How does a nanobody grip a surface made mostly of loops, where greasy side chains lie among acidic ones and exposed backbone? That is the problem posed by this site on a metal-sulfur cluster assembly factor. Structures and outcomes here are all computed, so each statement about binding is a prediction from a modeled interface, not a measurement.

Target: MSTLSLPSEAEVREALKTVYDPEIGINIVDLGLIYDVEVQEAGLVDINMTLTTPGCPLSHVIGEQVREALEGMPGITDVKLNLVWTPSWNPTMMSEDAKMELGMDQY

Starting nanobody: QVQLQESGGGLVQPGGSLRLSCAASGTVYRFALMGWYRQAPGKERELVASILLGIYTEYAESVEGRFTISRDNVKNTLYLQMNSLKPEDTAMYYCRDNRDNSWGQGTQVTVSS

Numbering runs sequentially along each chain, not by an antibody scheme. The binder's three recognition loops are CDR1, CDR2 and CDR3. Every change is made to the current lead, initially the starting nanobody.

## Design 1: all three loops

Q: What happens with Ala32Val in CDR1, Ile55Arg in CDR2 and Asn98Gly in CDR3?

A: Predicted affinity is higher, and this becomes the current lead. Ala32 and Ile55 had no lasting contacts; Val32 now rests against target Ile24 and Leu102, and Arg55 hydrogen-bonds to the target's Thr52 backbone. Gly98 gives up asparagine's hydrogen bond to the target's Gly103 backbone, but binder Arg96 forms one instead. No single change can be credited.

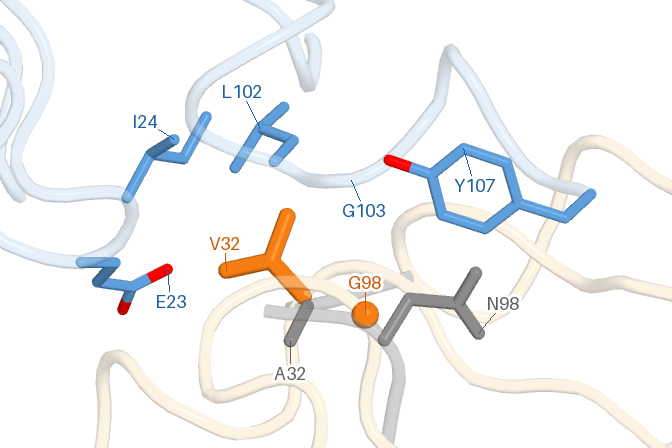
Asn98Gly and Ala32Val near target Ile24, Leu102 and Gly103, with old side chains gray, new ones orange and target residues blue. Here and below, any dashes link polar atoms that lie close in one sampled model; the text follows the consensus of the predictions, so the two can differ.

## Design 2: an acid in CDR1

Q: How does Tyr29Glu fare?

A: Predicted affinity is about the same, so the current lead stays. Tyr29 only brushes target Glu23 and Ile24, and glutamate brushes Glu23 alone. So light a contact may explain why neighboring acids are tolerated.

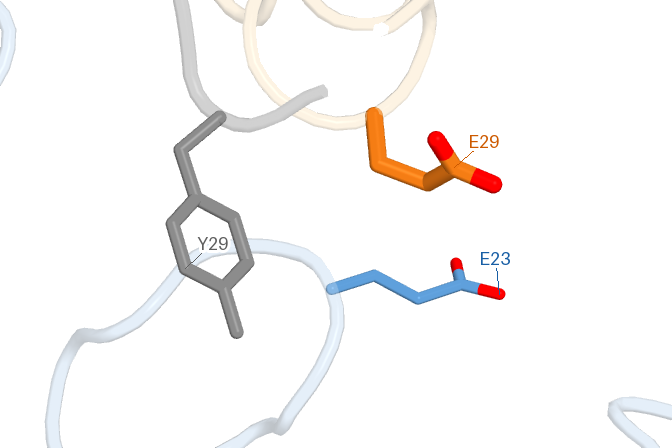
Tyr29Glu beside target Glu23, with the old binder overlaid on the new pose.

## Design 3: positions 29, 55 and 96

Q: What follows from Tyr29Leu, Arg55His and, in CDR3, Arg96Ala?

A: Predicted affinity is much lower. No reliable pose emerges, so the new contacts are unknown. The replaced arginines hydrogen-bonded to the target backbone at Thr52 and Gly103, and shorter side chains plausibly cannot reach.

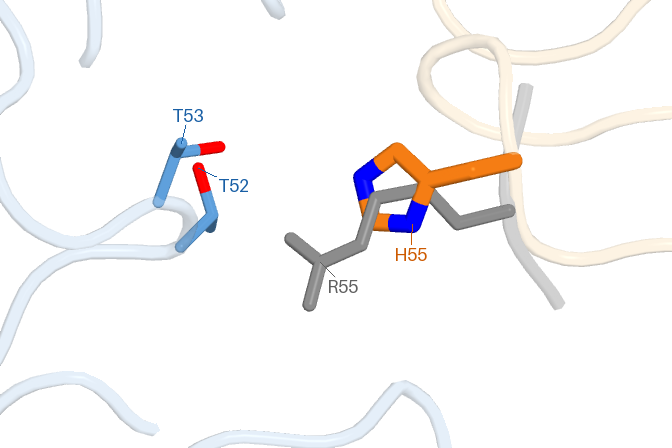
Arg55His near target Thr52 and Thr53.

## Design 4: an amide in CDR1

Q: What does Tyr29Asn do?

A: It leaves predicted affinity essentially unchanged and is not kept. Asparagine loses even tyrosine's light touch on target Glu23 and Ile24, again suggesting that this position contributes little to the current lead.

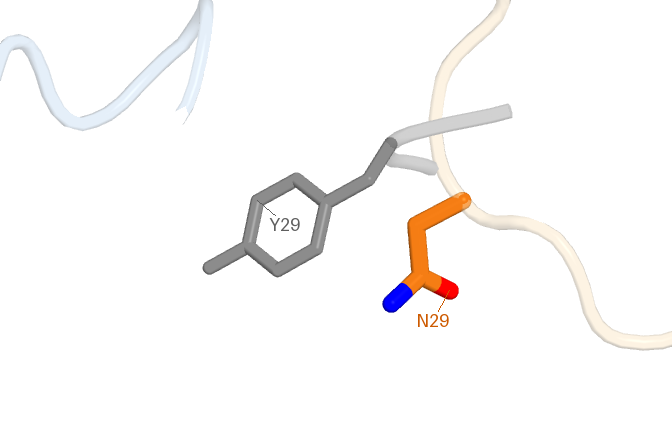
Tyr29Asn with the old binder overlaid on the new pose and no target residue near enough to draw.

## Design 5: positions 29, 52 and 56

Q: How does Tyr29Leu do alongside Leu52Phe and Tyr56Lys in CDR2?

A: Predicted affinity is far lower, and the binder cannot be placed with confidence. Leu52 lay against target Pro91 and Met104, while Tyr56 covered Trp89 and Pro91 and hydrogen-bonded to the Trp89 backbone. Extra bulk or a charge could disturb this hydrophobic patch, but the effects cannot be separated.

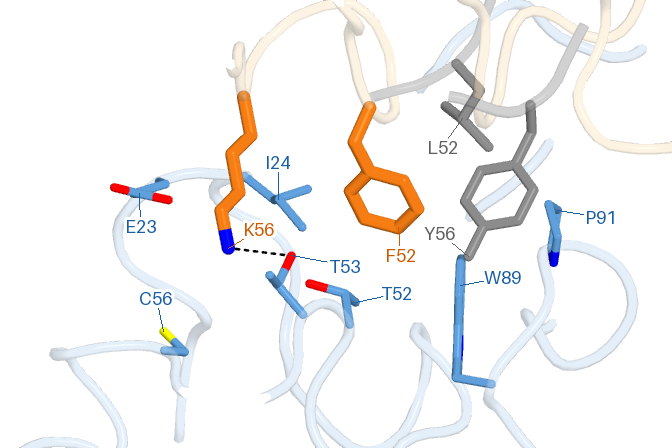
Leu52Phe and Tyr56Lys near target Thr52, Trp89 and Pro91.

## Design 6: a smaller side chain in CDR2

Q: What comes of Leu52Val alone?

A: Predicted affinity is lower. Valine still meets target Pro91 and Met104 and adds Leu102, but the pose shifts. Despite other new contacts, binder Val32 loses target Ile24, binder Leu33 loses Gly103 and binder Leu53 loses Thr52. Leucine's length may hold the loops in a better position.

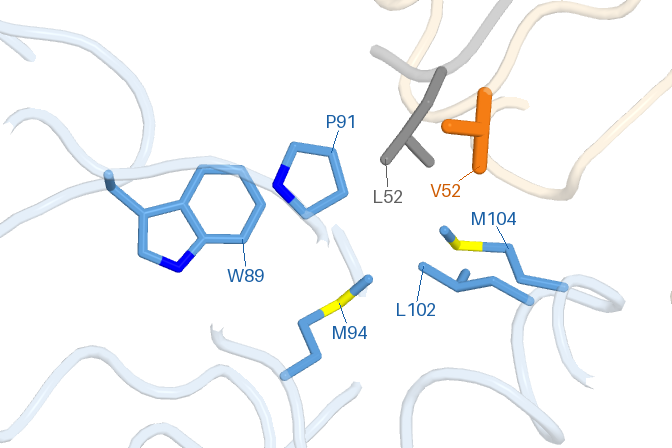
Leu52Val among target Pro91, Leu102 and Met104.

## Design 7: a ring at position 32

Q: What is the effect of Val32Tyr in CDR1?

A: The model gives much lower predicted affinity and no dependable pose. Valine sat against target Ile24 and Leu102, in a space probably too tight for a tyrosine ring.

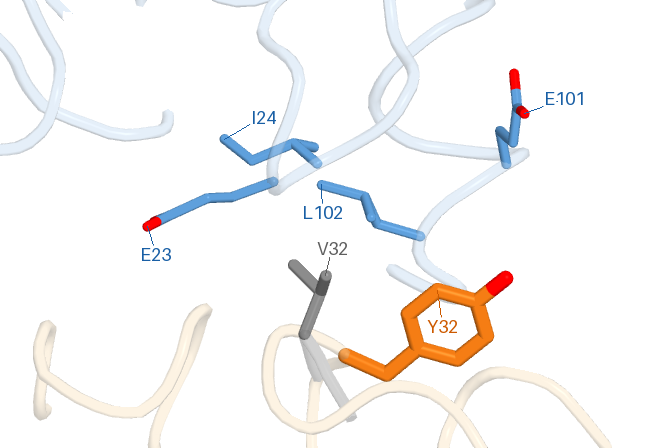
Val32Tyr near target Ile24 and Leu102.

## Design 8: a ring at position 33

Q: What is the effect of Leu33Tyr in CDR1?

A: Predicted affinity is higher, making this the current lead. Tyrosine contacts target Gly103 and Met104, as leucine did. Glycine leaves its backbone exposed, so a flat ring may cover this stretch better. The gain comes even though binder Tyr56 loses its hydrogen bond to the target's Trp89 backbone.

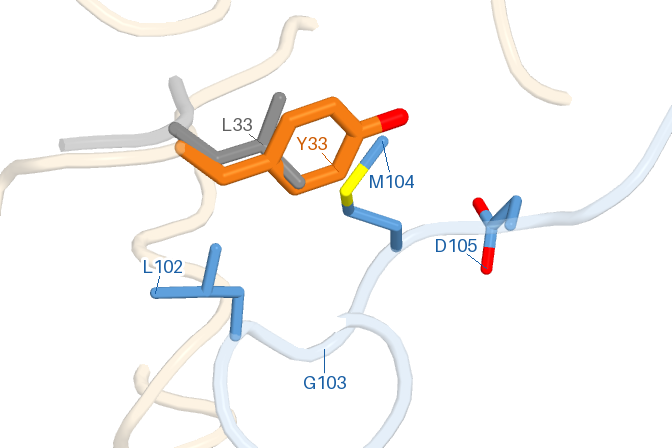
Leu33Tyr beside target Gly103 and Met104.

## Design 9: the hydroxyl at position 33

Q: How does Tyr33Phe compare?

A: Predicted affinity holds about level, and the current lead keeps tyrosine. Phenylalanine retains the contacts with target Gly103 and Met104, while binder framework residue Tyr37 picks up target Tyr107. The ring appears to matter more than its hydroxyl.

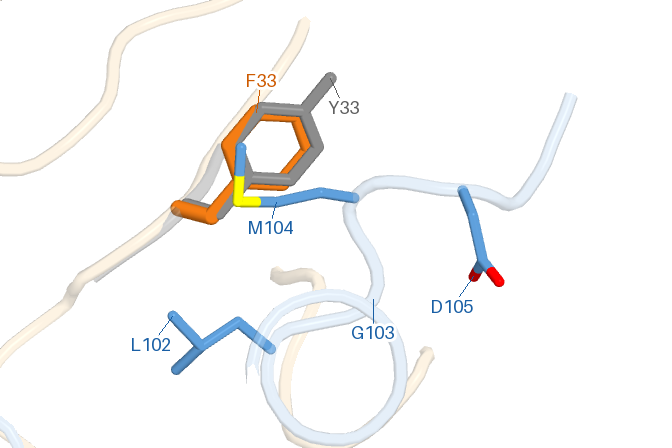
Tyr33Phe beside target Gly103 and Met104.

## Design 10: positions 33, 52 and 56

Q: What happens with Tyr33Trp, Leu52Met and Tyr56Asp?

A: Predicted affinity is far lower, with no trustworthy pose to inspect. The original residues together covered target Trp89, Pro91, Gly103 and Met104. Aspartate seems ill suited to that nonpolar surface and tryptophan may be too large, though any of the changes could be responsible.

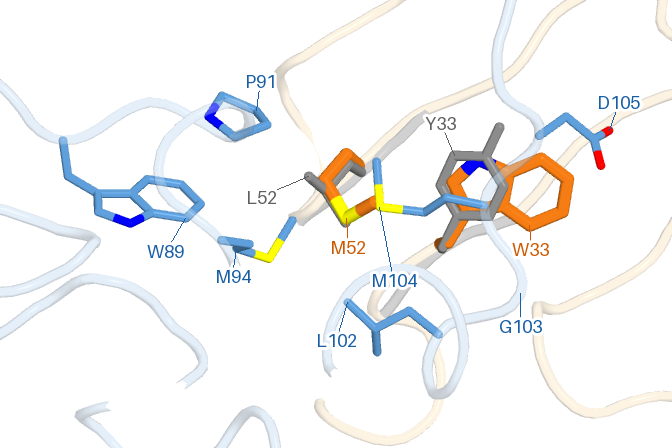
Leu52Met and Tyr33Trp near target Pro91, Gly103 and Met104, with the variant overlaid on the earlier pose.

## Design 11: positions 30, 56 and 100

Q: What follows from Arg30Ser in CDR1, Tyr56Phe in CDR2 and Asp100Ser in CDR3?

A: This design has higher predicted affinity and becomes the current lead. Phe56 keeps tyrosine's contacts with target Trp89 and Pro91, while positions 30 and 100 hold no persistent contact before or after. Elsewhere, binder Tyr37 and Trp103 settle against target Tyr107, and binder Arg99 against target Glu101. Which change brings the gain is unresolved.

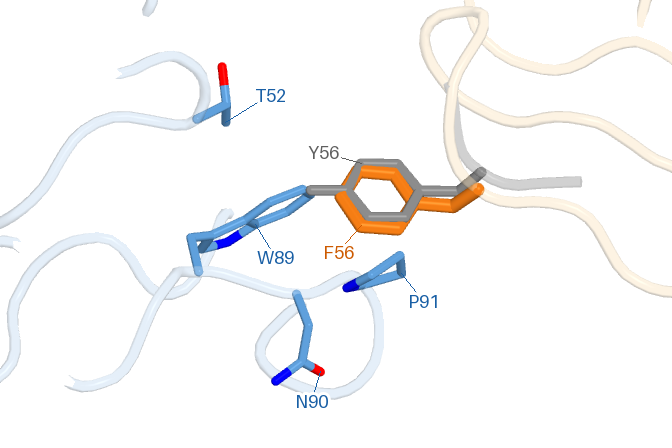
Tyr56Phe beside target Trp89 and Pro91.

## Design 12: the charge at position 99

Q: What does Arg99Leu in CDR3 do?

A: Predicted affinity is lower. Arginine formed a salt bridge with target Glu101 and hydrogen-bonded to the backbone of Ile24 and Gly25. Leucine's side chain can do neither, which likely explains the loss; only the backbone-to-backbone bond with target Leu102 survives. Binder Tyr29 also leaves target Glu23 and Ile24.

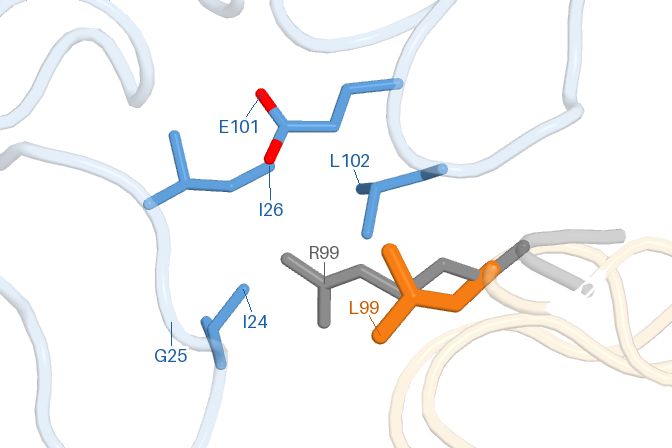
Arg99Leu near target Ile24, Gly25, Glu101 and Leu102.

## Design 13: a side chain at position 98

Q: How does Gly98Leu in CDR3 fare?

A: It lowers predicted affinity. Like glycine, leucine only grazes target Leu102 and Gly103, adding a light touch on Gln106. Meanwhile, binder Arg96 and Arg99 lose their hydrogen bonds to the target's Gly103 and Gly25 backbone, respectively, and binder Trp103 leaves target Tyr107. Glycine may let the loop adopt a shape that positions both arginines.

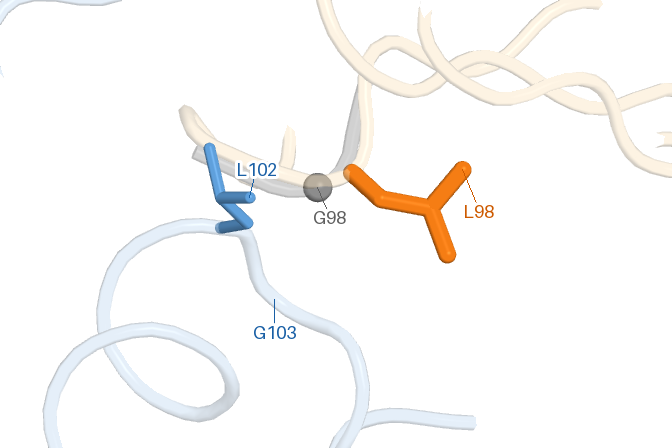
Gly98Leu beside target Leu102 and Gly103.

## Design 14: positions 29, 33 and 96

Q: What comes of Tyr29Ala, Tyr33Leu and Arg96Asn?

A: Predicted affinity is much lower. Ala29 drops the contacts that tyrosine makes in the current lead with target Glu23, Ile24 and Gly25. Leu33 keeps Met104 but loses Gly103, and Asn96 makes neither of arginine's hydrogen bonds, to the Gly103 backbone or to Gln106. Reversing design 8 probably accounts for some of the loss.

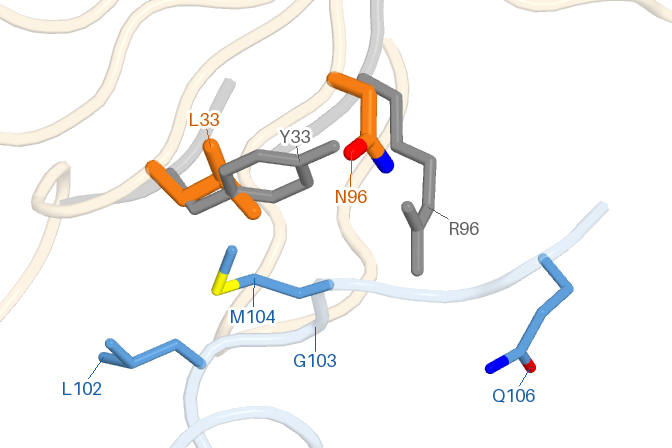
Tyr33Leu and Arg96Asn near target Gly103, Met104 and Gln106.

## Design 15: positions 29, 56 and 98

Q: What happens with Tyr29Leu, Phe56Ile and Gly98Pro?

A: Here predicted affinity is far lower. Leu29 only skims the target's Glu23 to Gly25 stretch, while Ile56 retains Trp89 and Pro91. Pro98 presses on target Gly103, but binder Arg96 loses its bond there and binder Arg99 loses its backbone bond to Leu102. Rigid proline may distort CDR3, though it is not tested alone.

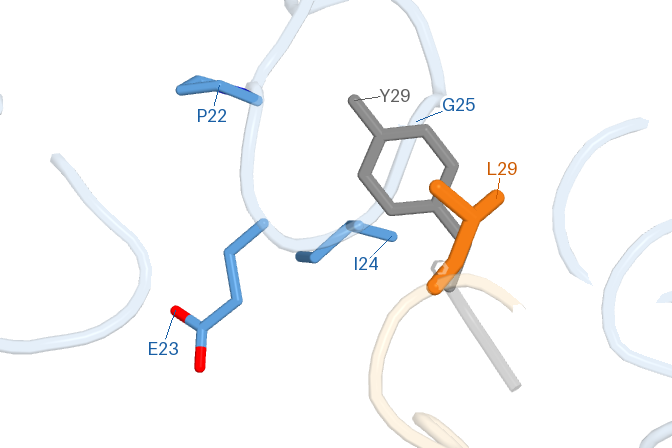
Tyr29Leu beside target Glu23, Ile24 and Gly25.

## Design 16: within CDR3

Q: What is the result of Arg96Ser, Gly98Tyr and Asn101Thr?

A: The result is much lower predicted affinity. Ser96 loses the hydrogen bonds to target Gly103 and Gln106, and Thr101 loses asparagine's faint touch on Gln106. Binder Tyr98 and Tyr33 gain contact with target Leu102, but binder Tyr29 leaves its target loop. The added packing apparently cannot offset these losses.

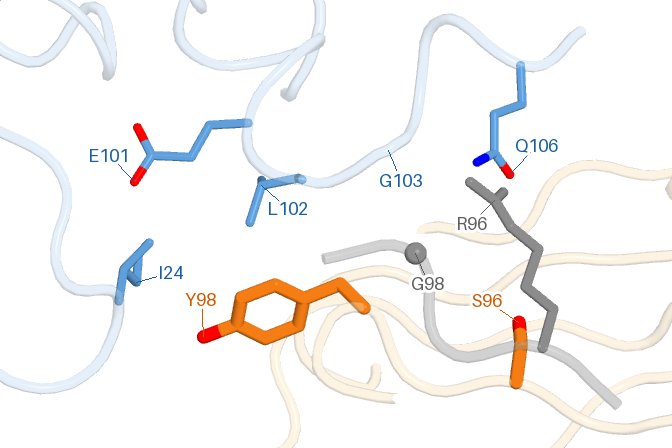
Gly98Tyr and Arg96Ser near target Leu102, Gly103 and Gln106.

## Design 17: positions 33, 53 and 99

Q: How do Tyr33Ile, Leu53Ile in CDR2 and Arg99Thr fare together?

A: Predicted affinity is far lower. Ile33 trades target Gly103 for Leu102, and Ile53 keeps Ile24 but loses Trp89. Thr99 retains only the backbone bond to Leu102, repeating the losses seen with leucine there. The binder's framework also lets go of target Tyr107, so the damage is probably shared.

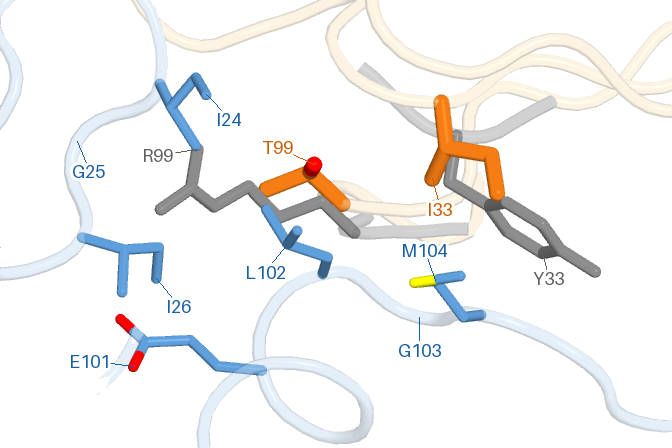
Arg99Thr and Tyr33Ile near target Ile24, Gly25, Glu101, Gly103 and Met104.

## The resulting nanobody

Design 11 is the best overall, with a confidently modeled interface and far higher predicted affinity than the start. It carries Arg30Ser, Ala32Val, Leu33Tyr, Ile55Arg, Tyr56Phe, Asn98Gly and Asp100Ser.

Final sequence: QVQLQESGGGLVQPGGSLRLSCAASGTVYSFVYMGWYRQAPGKERELVASILLGRFTEYAESVEGRFTISRDNVKNTLYLQMNSLKPEDTAMYYCRDGRSNSWGQGTQVTVSS

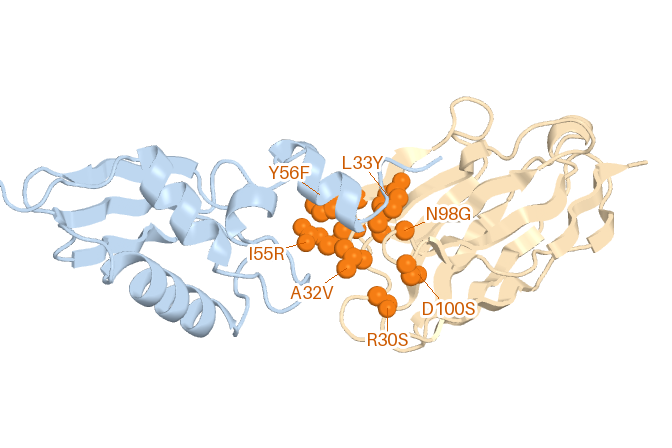
The final complex, with the target pale blue, the binder pale orange and side chains that differ from the start as orange spheres.

## What this target wants

The predictions favor hydrophobic side chains of well-matched size. At binder position 33, that means tyrosine or phenylalanine over target Gly103 and Met104. At 32 it means a compact residue such as valine beside target Leu102, and at 52, leucine against Pro91 and Met104. Binder Leu53 and Phe56 cover target Trp89, while framework residues Tyr37 and Trp103 meet target Tyr107.

For the polar contacts, the predictions favor arginine at binder position 99, which reaches target Glu101 and the Ile24 and Gly25 backbone, with glycine beside it at 98. Binder Arg55 and Arg96 bond to the target backbone at Thr52 and Gly103, though neither is tested alone. Position 29 tolerates polar replacements, at least in an early lead.

The predictions argue against tyrosine at 32, shortening Leu52 to valine, adding bulk at 98 and removing the arginine at 99. Charged residues at 56 and replacements for Arg96 also look unfavorable, but that evidence comes only from combined changes.